User: How can a nanobody grip a surface of strands and loops where acidic and basic side chains lie among small nonpolar ones? The target is a carboxypeptidase regulatory-like domain-containing protein from Pseudomonadota.

Target: MSTPKRPLFCALTVSALLLTPMSSMGESALTTQGSASASLQLRIIIPPVMRVMENSHPQLLDTSVGGEASAEQRLVVQSNMKRGFCVSLRRAAPQLGAWDLQTTPQSGVQLSALPDGYRVCGTRPGHYTLVLQHRFAISERHIEALRWPVQTDISAI

Starting nanobody: EVQLLESGGGEVQPGGSLRLSCAASGFTVSNNWMSWYRQAPGKQREWVSYISRRGETGYAESVKGRFTISRDNAKNTLYLQMSSLRAEDTAVYYCAKAVWDPALVSGGIPPDVWGQGTLVTVKP

The predicted pose of the binder on its target:
Amino acid sequence: MSTPKRPLFCALTVSALLLTPMSSMGESALTTQGSASASLQLRIIIPPVMRVMENSHPQLLDTSVGGEASAEQRLVVQSNMKRGFCVSLRRAAPQLGAWDLQTTPQSGVQLSALPDGYRVCGTRPGHYTLVLQHRFAISERHIEALRWPVQTDISAI
Amino acid sequence: EVQLLESGGGEVQPGGSLRLSCAASGFTVSNNWMSWYRQAPGKQREWVSYISRRGETGYAESVKGRFTISRDNAKNTLYLQMSSLRAEDTAVYYCAKAVWDPALVSGGIPPDVWGQGTLVTVKP
Repeated sequence: MSTPKRPLFCALTVSALLLTPMSSMGESALTTQGSASASLQLRIIIPPVMRVMENSHPQLLDTSVGGEASAEQRLVVQSNMKRGFCVSLRRAAPQLGAWDLQTTPQSGVQLSALPDGYRVCGTRPGHYTLVLQHRFAISERHIEALRWPVQTDISAI
Repeated sequence: EVQLLESGGGEVQPGGSLRLSCAASGFTVSNNWMSWYRQAPGKQREWVSYISRRGETGYAESVKGRFTISRDNAKNTLYLQMSSLRAEDTAVYYCAKAVWDPALVSGGIPPDVWGQGTLVTVKP
């Protein structure tokens, strides 16, 4: 009943495998352990990232219609800032009159008017596409193309 | 549905006054940049006045001091008070809304919601 046909031969084979240089298996394991131990104390700190990936707008504001001008600005922002970020939009052309700004409604984005401009904030980490519709009053005296009149800056909250 | 309906045009003698009205539906006048334009016979449509969302106003030089843009938020209505009218003010007057359309991805945003216009004739 108990004629274990090959256990003893398996035991000898196991011993022979242990006698073969386990250099291929042991070498890999030992090398890995050694390398891991050597690097244990190095810590990588993820830097805060707040990056304007796109700021697309006309180079010149078209003022040929007279009285009013409009243009679209497209901003793409990538941020890992936990508290969020703000984009400041400030008047860079003092000869322009009233300035109206609208943006596509989207979750986590807040548009605020300021005395001298606008602020668009994203309230959490993410990839944001901001489509900004600008309308400006134009000086009554003169219809010339103007350099893009919006200074755009990004800051952390 | 966004609509604008002008009224108050008519004939007037030089130096006279008229008040144009623009009743808006489908949106709130005070939340939008609103403008008046005019088109005289054989001429291009020209800007007359604006009122911004913040209530700032501006005027073409040819009408400054004679025309006043205003709005009534309770009636959702834009106005143009015209005084000291001259023959060169004869035109069809249009109110216009600066349209912000979430489906637009690029390009300028001209007014694309216009009323049918109201005729103002200043007879000598």

Advisor: It has to cover nonpolar patches while giving buried polar groups new partners. All structures and binding effects here are computed, not measured. Numbering runs sequentially along each chain, without an antibody scheme.

At the start, binder W33, S35, Y37 and W47 hydrogen-bond to target E68. Binder W33 and Y50 cover target A98 and A137, while binder R53 forms a salt bridge with target D100.

User: What happens to affinity when the binder takes I109R?

Advisor: Predicted affinity rises sharply, and this becomes the best design so far. In CDR3, the I109 backbone hydrogen-bonds to target S70, whereas arginine only grazes target D62, V65 and S70. Binder R53 also trades its salt bridge to target D100 for a backbone hydrogen bond. A positive charge near D62 may help, but such light contacts hardly explain the gain.

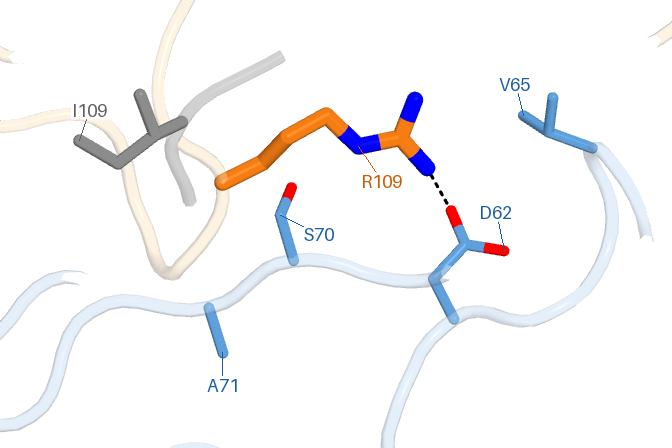
I109R near target D62, V65 and S70, with the old side chain gray, the new one orange and target residues blue. Only one of the repeated predictions is pictured each time, with dashes for its possible hydrogen bonds; the discussion ignores those that don't recur across predictions.

User: What is the expected outcome of adding S35F?

Advisor: Binding is likely much impaired, so serine stays. This CDR1 residue hydrogen-bonds to target E68. Phenylalanine cannot, and probably crowds the carboxylate. No reliable binding arrangement emerges.

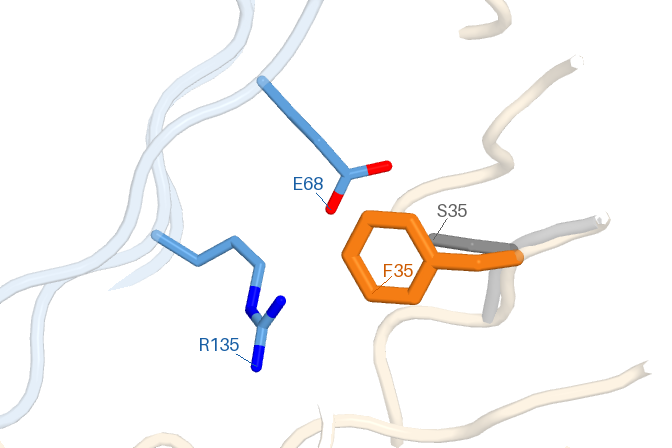
S35F overlaid on the earlier pose, near target E68 and R135.

User: Is binding stronger or weaker with S52H, R53K and W100Q together?

Advisor: Much weaker, by prediction, and all are dropped. In CDR2, H52 rests against target A98, which serine only brushes. K53 forms a salt bridge with target D100 but lacks arginine's hydrogen bonds to D100 and the L101 backbone. In CDR3, Q100 meets target Q102, giving up tryptophan's contacts with target T104 and Q133. No single mutation can be blamed.

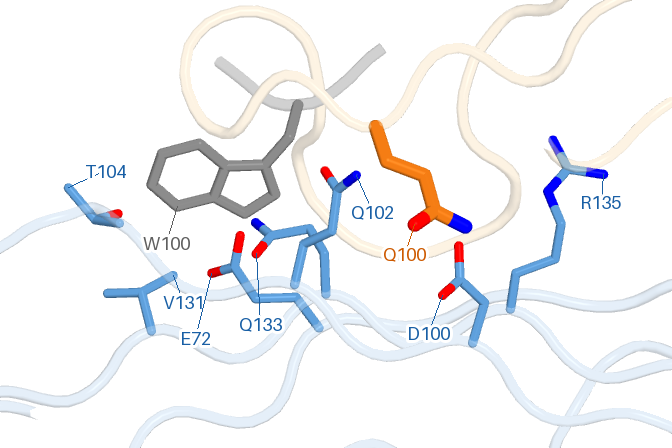
W100Q among target Q102, T104 and Q133.

User: Is W33I a help, a hindrance or neither?

Advisor: A major predicted hindrance, leaving no dependable pose. W33 in CDR1 hydrogen-bonds to target E68 and spreads across target A98, D100 and R135 through A137. Isoleucine has neither the broad ring nor its NH donor, which probably explains the loss. Tryptophan stays.

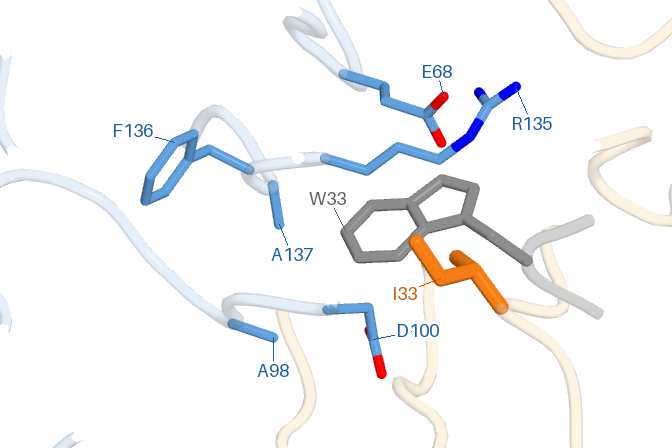
W33I facing target E68, A98, D100 and R135.

User: How does affinity respond to W33V, R53H and R109Y?

Advisor: Computed affinity falls steeply, and the set is discarded. It removes the ring bonded to target E68, the arginine reaching target L101 and the charge near target D62. The variant cannot be placed with confidence, though the W33I result suggests that losing tryptophan could suffice.

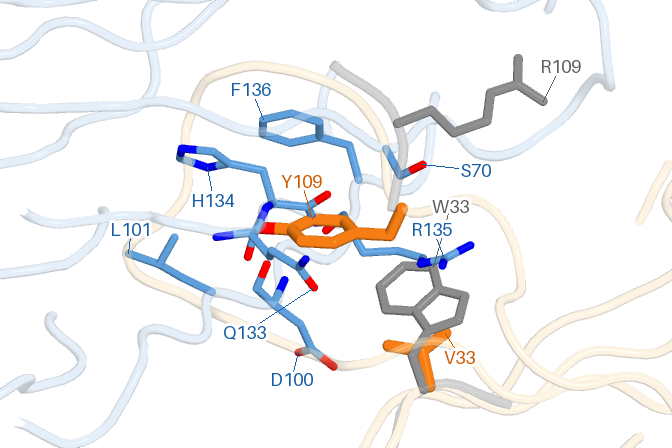
W33V and R109Y overlaid on the earlier pose, near target S70, D100 and R135.

User: How should E56V compare with the best design so far?

Advisor: Binding is likely far poorer, so glutamate remains. E56 in CDR2 lies against target A98. Valine might seem a reasonable neighbor for alanine, yet it yields no trustworthy pose. That one contact does not explain so large a loss.

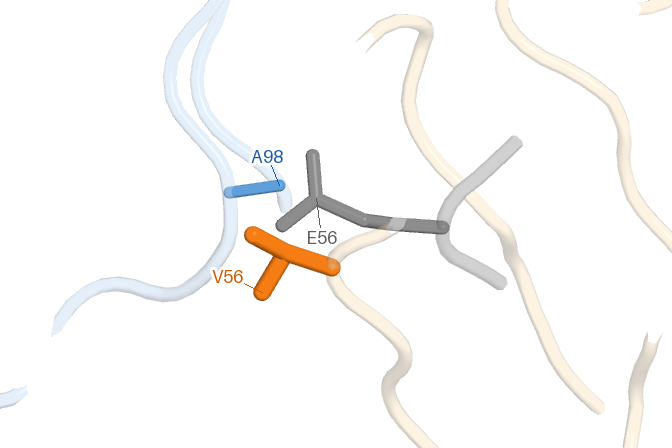
E56V beside target A98.

User: Stronger or weaker with S52G, R54K and G108L?

Advisor: Far weaker in the prediction, with no settled pose, so none is kept. Binder R54 hydrogen-bonds to target Y118, S52 skims target A98 and D100, and G108 skims target E72. Lysine may miss that bond, glycine may loosen CDR2 and leucine may crowd CDR3, but these effects cannot be separated.

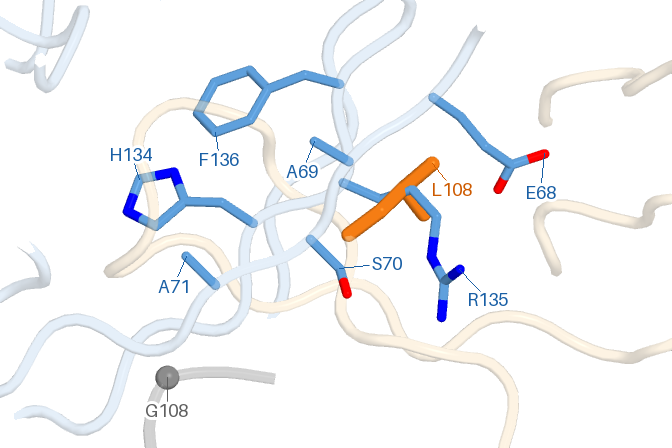
G108L overlaid on the earlier pose, near target A69, S70 and A71.

User: What is your verdict on R53Q, R54Q and S106D?

Advisor: A large predicted hindrance, and the set is rejected. The CDR2 arginines hydrogen-bond to target D100, L101 and Y118, while binder S106 sits by target E72. The new contacts are uncertain, but removing positive charges and adding a negative one plausibly suits these acidic neighbors poorly.

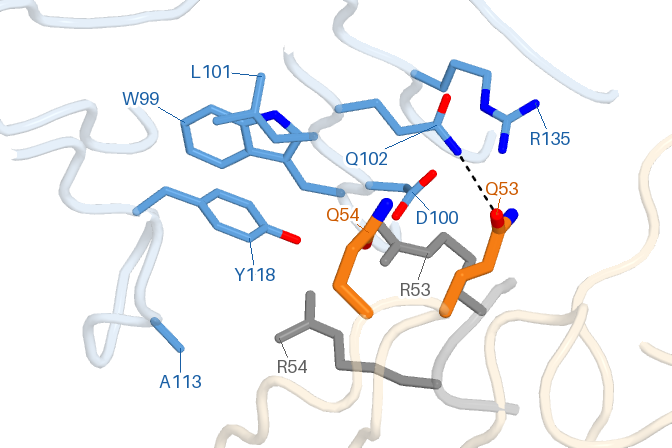
R53Q and R54Q near target D100, L101 and Y118.

User: What do R54N, A98G and P110Y do to affinity?

Advisor: Modelled affinity drops heavily, so none carries forward. Asparagine may be too short to reach target Y118 as R54 does. In CDR3, binder A98 lightly touches target R135, and P110 has no stable partner. Without a reliable pose, the cause stays open.

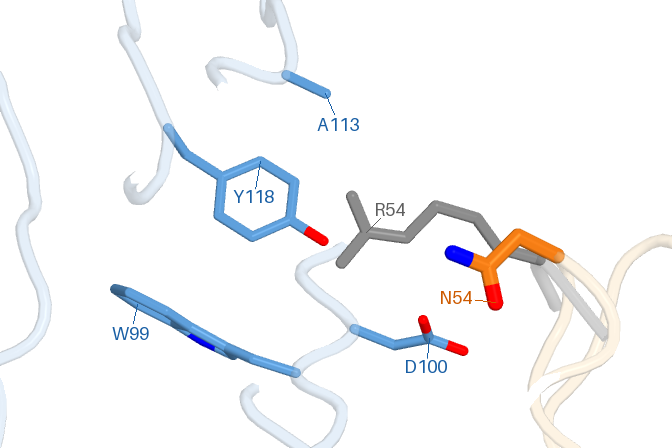
R54N overlaid on the earlier pose, near target A113 and Y118.

User: What outcome is expected from V105A, S106A and P110F?

Advisor: Binding is likely improved, and all three join I109R in the best design so far. Unlike proline, F110 lies against target A71 and E72 and makes a backbone hydrogen bond to target S70. Binder R109 also settles onto target V65. Neither alanine makes a lasting contact, and S106's faint touch on E72 goes. Gaining a ring and a backbone NH at 110 is a plausible cause, but no trial isolates it.

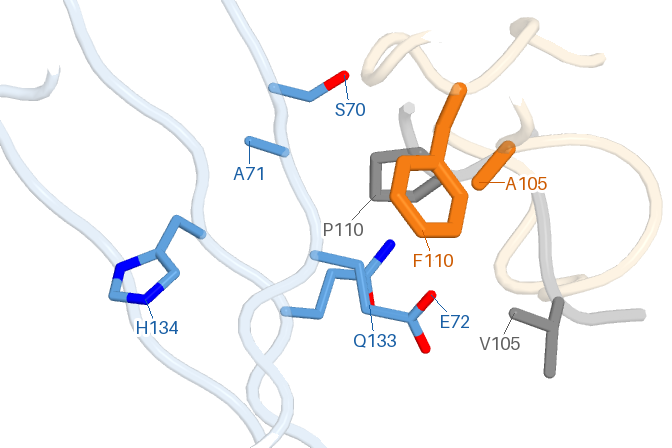
P110F and V105A with target S70, A71, E72 and Q133.

User: Do W33Q, W100S and R109T make binding stronger or weaker?

Advisor: Much weaker, as computed, and they are set aside. Binder W33 covers the patch around target E68, W100 now leans on target E72 and Q133, and R109 meets target V65. Smaller polar replacements probably surrender much of that coverage, although their placement is unresolved.

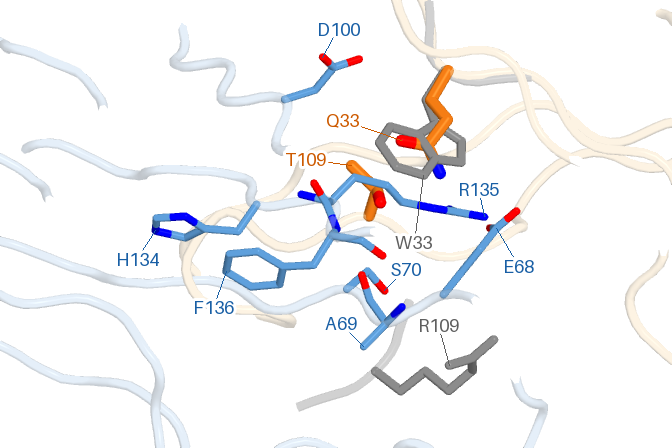
W33Q and R109T overlaid on the earlier pose, near target E68, S70 and R135.

User: Does N31R help or hinder?

Advisor: It is predicted to hinder greatly, so asparagine stays. Neither residue at this CDR1 position holds a steady target contact, but the binder shifts. Its R53 loses the bond to target L101, R109 leaves target V65, and F110 loses the bond to target S70. The harm appears indirect, and the reason for the shift is unclear.

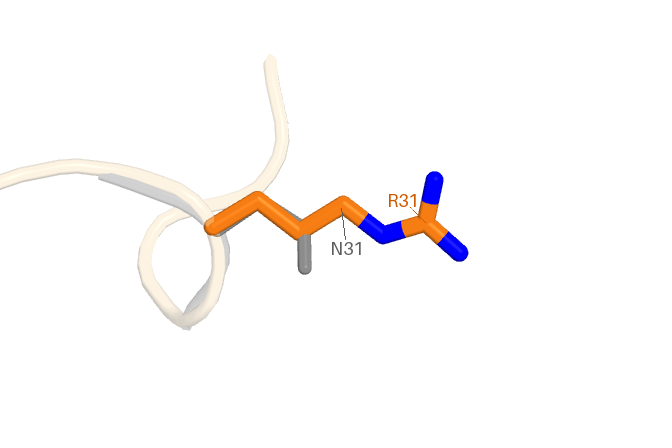
N31R, with no target residue close enough to be drawn.

User: Where does affinity go with R53Y, R54K and R109K?

Advisor: Far down, in the prediction, and the arginines are retained. They engage target D100 through Q102, Y118 and V65, respectively. The variant has no convincing pose, perhaps because neither tyrosine nor lysine reproduces arginine's flat array of hydrogen-bond donors.

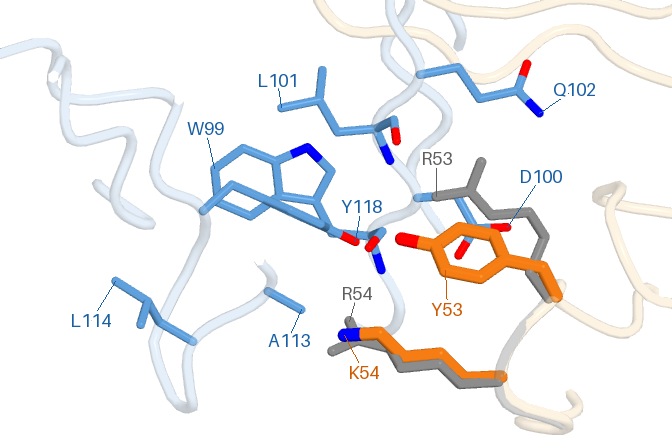
R53Y and R54K overlaid on the earlier pose, near target D100, Q102 and Y118.

User: How is Y50F expected to fare?

Advisor: Binding is likely comparable, and the best design so far keeps tyrosine. Either ring at this CDR2 position covers target A98 and A137, suggesting that the hydroxyl matters little. Binder R109's packing against target V65 and F110's bond to target S70 disappear without evident cost.

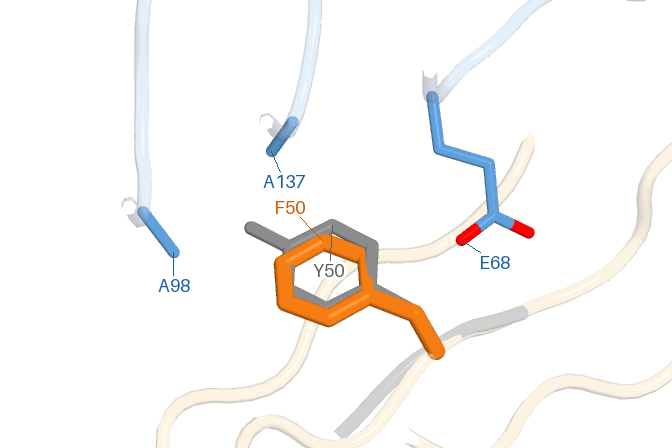
Y50F beside target E68, A98 and A137.

User: Stronger or weaker with A98D in the binder?

Advisor: Much weaker, by prediction, so alanine remains. It just reaches target R135, which might suggest room for a salt bridge, but aspartate gives no credible pose. Target E68 is also nearby, so repulsion or the cost of burying a charge may dominate.

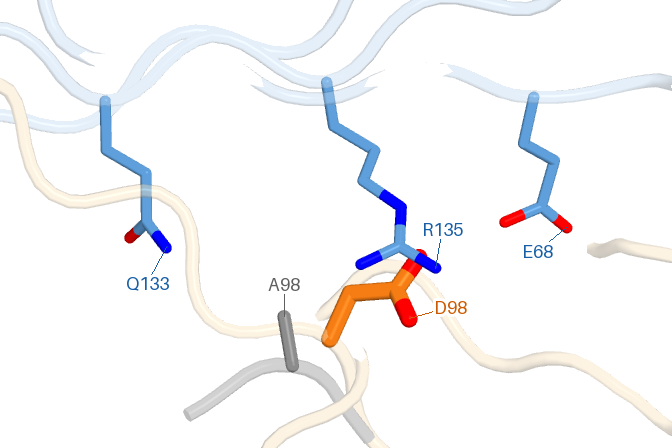
A98D overlaid on the earlier pose, near target E68, Q133 and R135.

User: Is R109K alone a help, a hindrance or neither?

Advisor: A severe predicted hindrance, and it is not adopted. Arginine rests on target V65, while the lysine variant cannot be positioned reliably. Positive charge alone therefore seems insufficient, and arginine's shape or reach may matter.

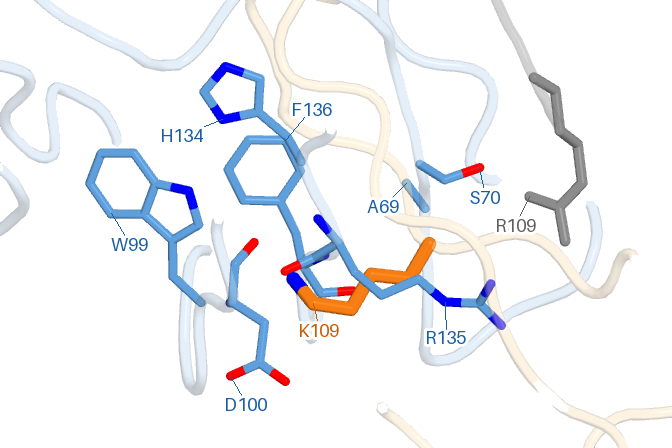
R109K overlaid on the earlier pose, near target A69, S70 and R135.

User: What happens to affinity with S52K?

Advisor: Predicted affinity falls sharply, so serine stays. It sits at the edge of contact with target A98 and D100. Lysine could in principle pair with D100, but no clear pose results, possibly because the long chain does not fit.

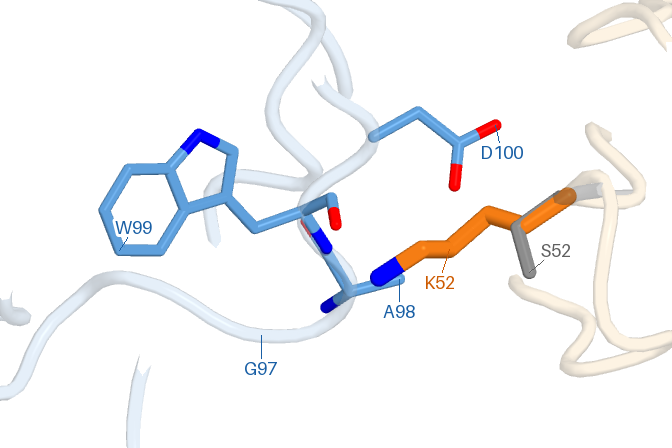
S52K overlaid on the earlier pose, near target A98, W99 and D100.

User: What is the expected result of S52M?

Advisor: Binding is likely impaired, though less than with lysine, and serine is kept. Methionine presses against target D100, which serine only brushes, while binder R53 loses its backbone hydrogen bond to that residue. The added bulk may disturb CDR2 more than the packing repays.

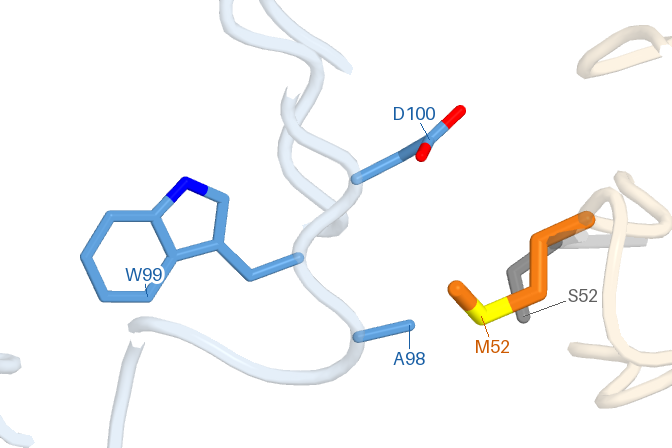
S52M beside target A98, W99 and D100.

User: Which design comes out best overall?

Advisor: The one carrying I109R, V105A, S106A and P110F. It is predicted to bind far better than the start, with moderate confidence in its modelled interface.

Final nanobody: EVQLLESGGGEVQPGGSLRLSCAASGFTVSNNWMSWYRQAPGKQREWVSYISRRGETGYAESVKGRFTISRDNAKNTLYLQMSSLRAEDTAVYYCAKAVWDPALAAGGRFPDVWGQGTLVTVKP

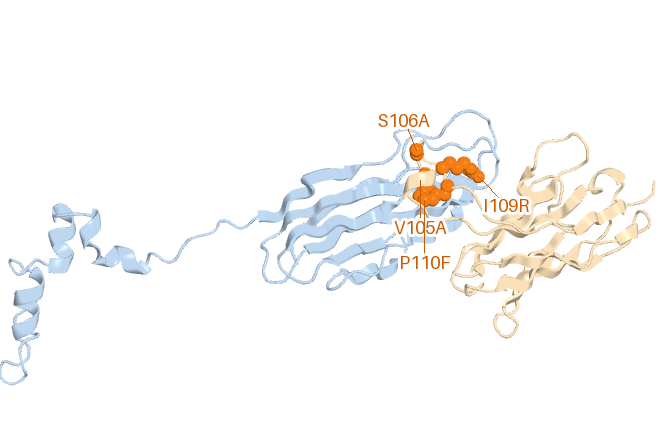
The final complex, with the target pale blue, the binder pale orange and side chains that differ from the start as orange spheres.

User: What does this target want from a binder?

Advisor: The predictions favor hydrogen-bond donors around target E68, supplied by binder W33, a small S35 and framework W47, with W33 also providing broad packing. In CDR2, they favor an aromatic ring at 50, serine at 52 and glutamate at 56. Arginines at 53 and 54 bond to target D100, L101 and Y118, though they are only changed alongside other mutations.

In CDR3, the predictions favor arginine at 109 by target V65, and F110 along target S70 through E72, accompanied by alanines at 105 and 106. Binder W100 covers target E72 and Q133, and binder D112 pairs with target R135.

They disfavor shrinking binder W33, adding bulk at 35 or 52, and placing arginine at 31, valine at 56, aspartate at 98 or lysine at 109. A nearby opposite charge on the target is not, by itself, a reason to expect tighter binding.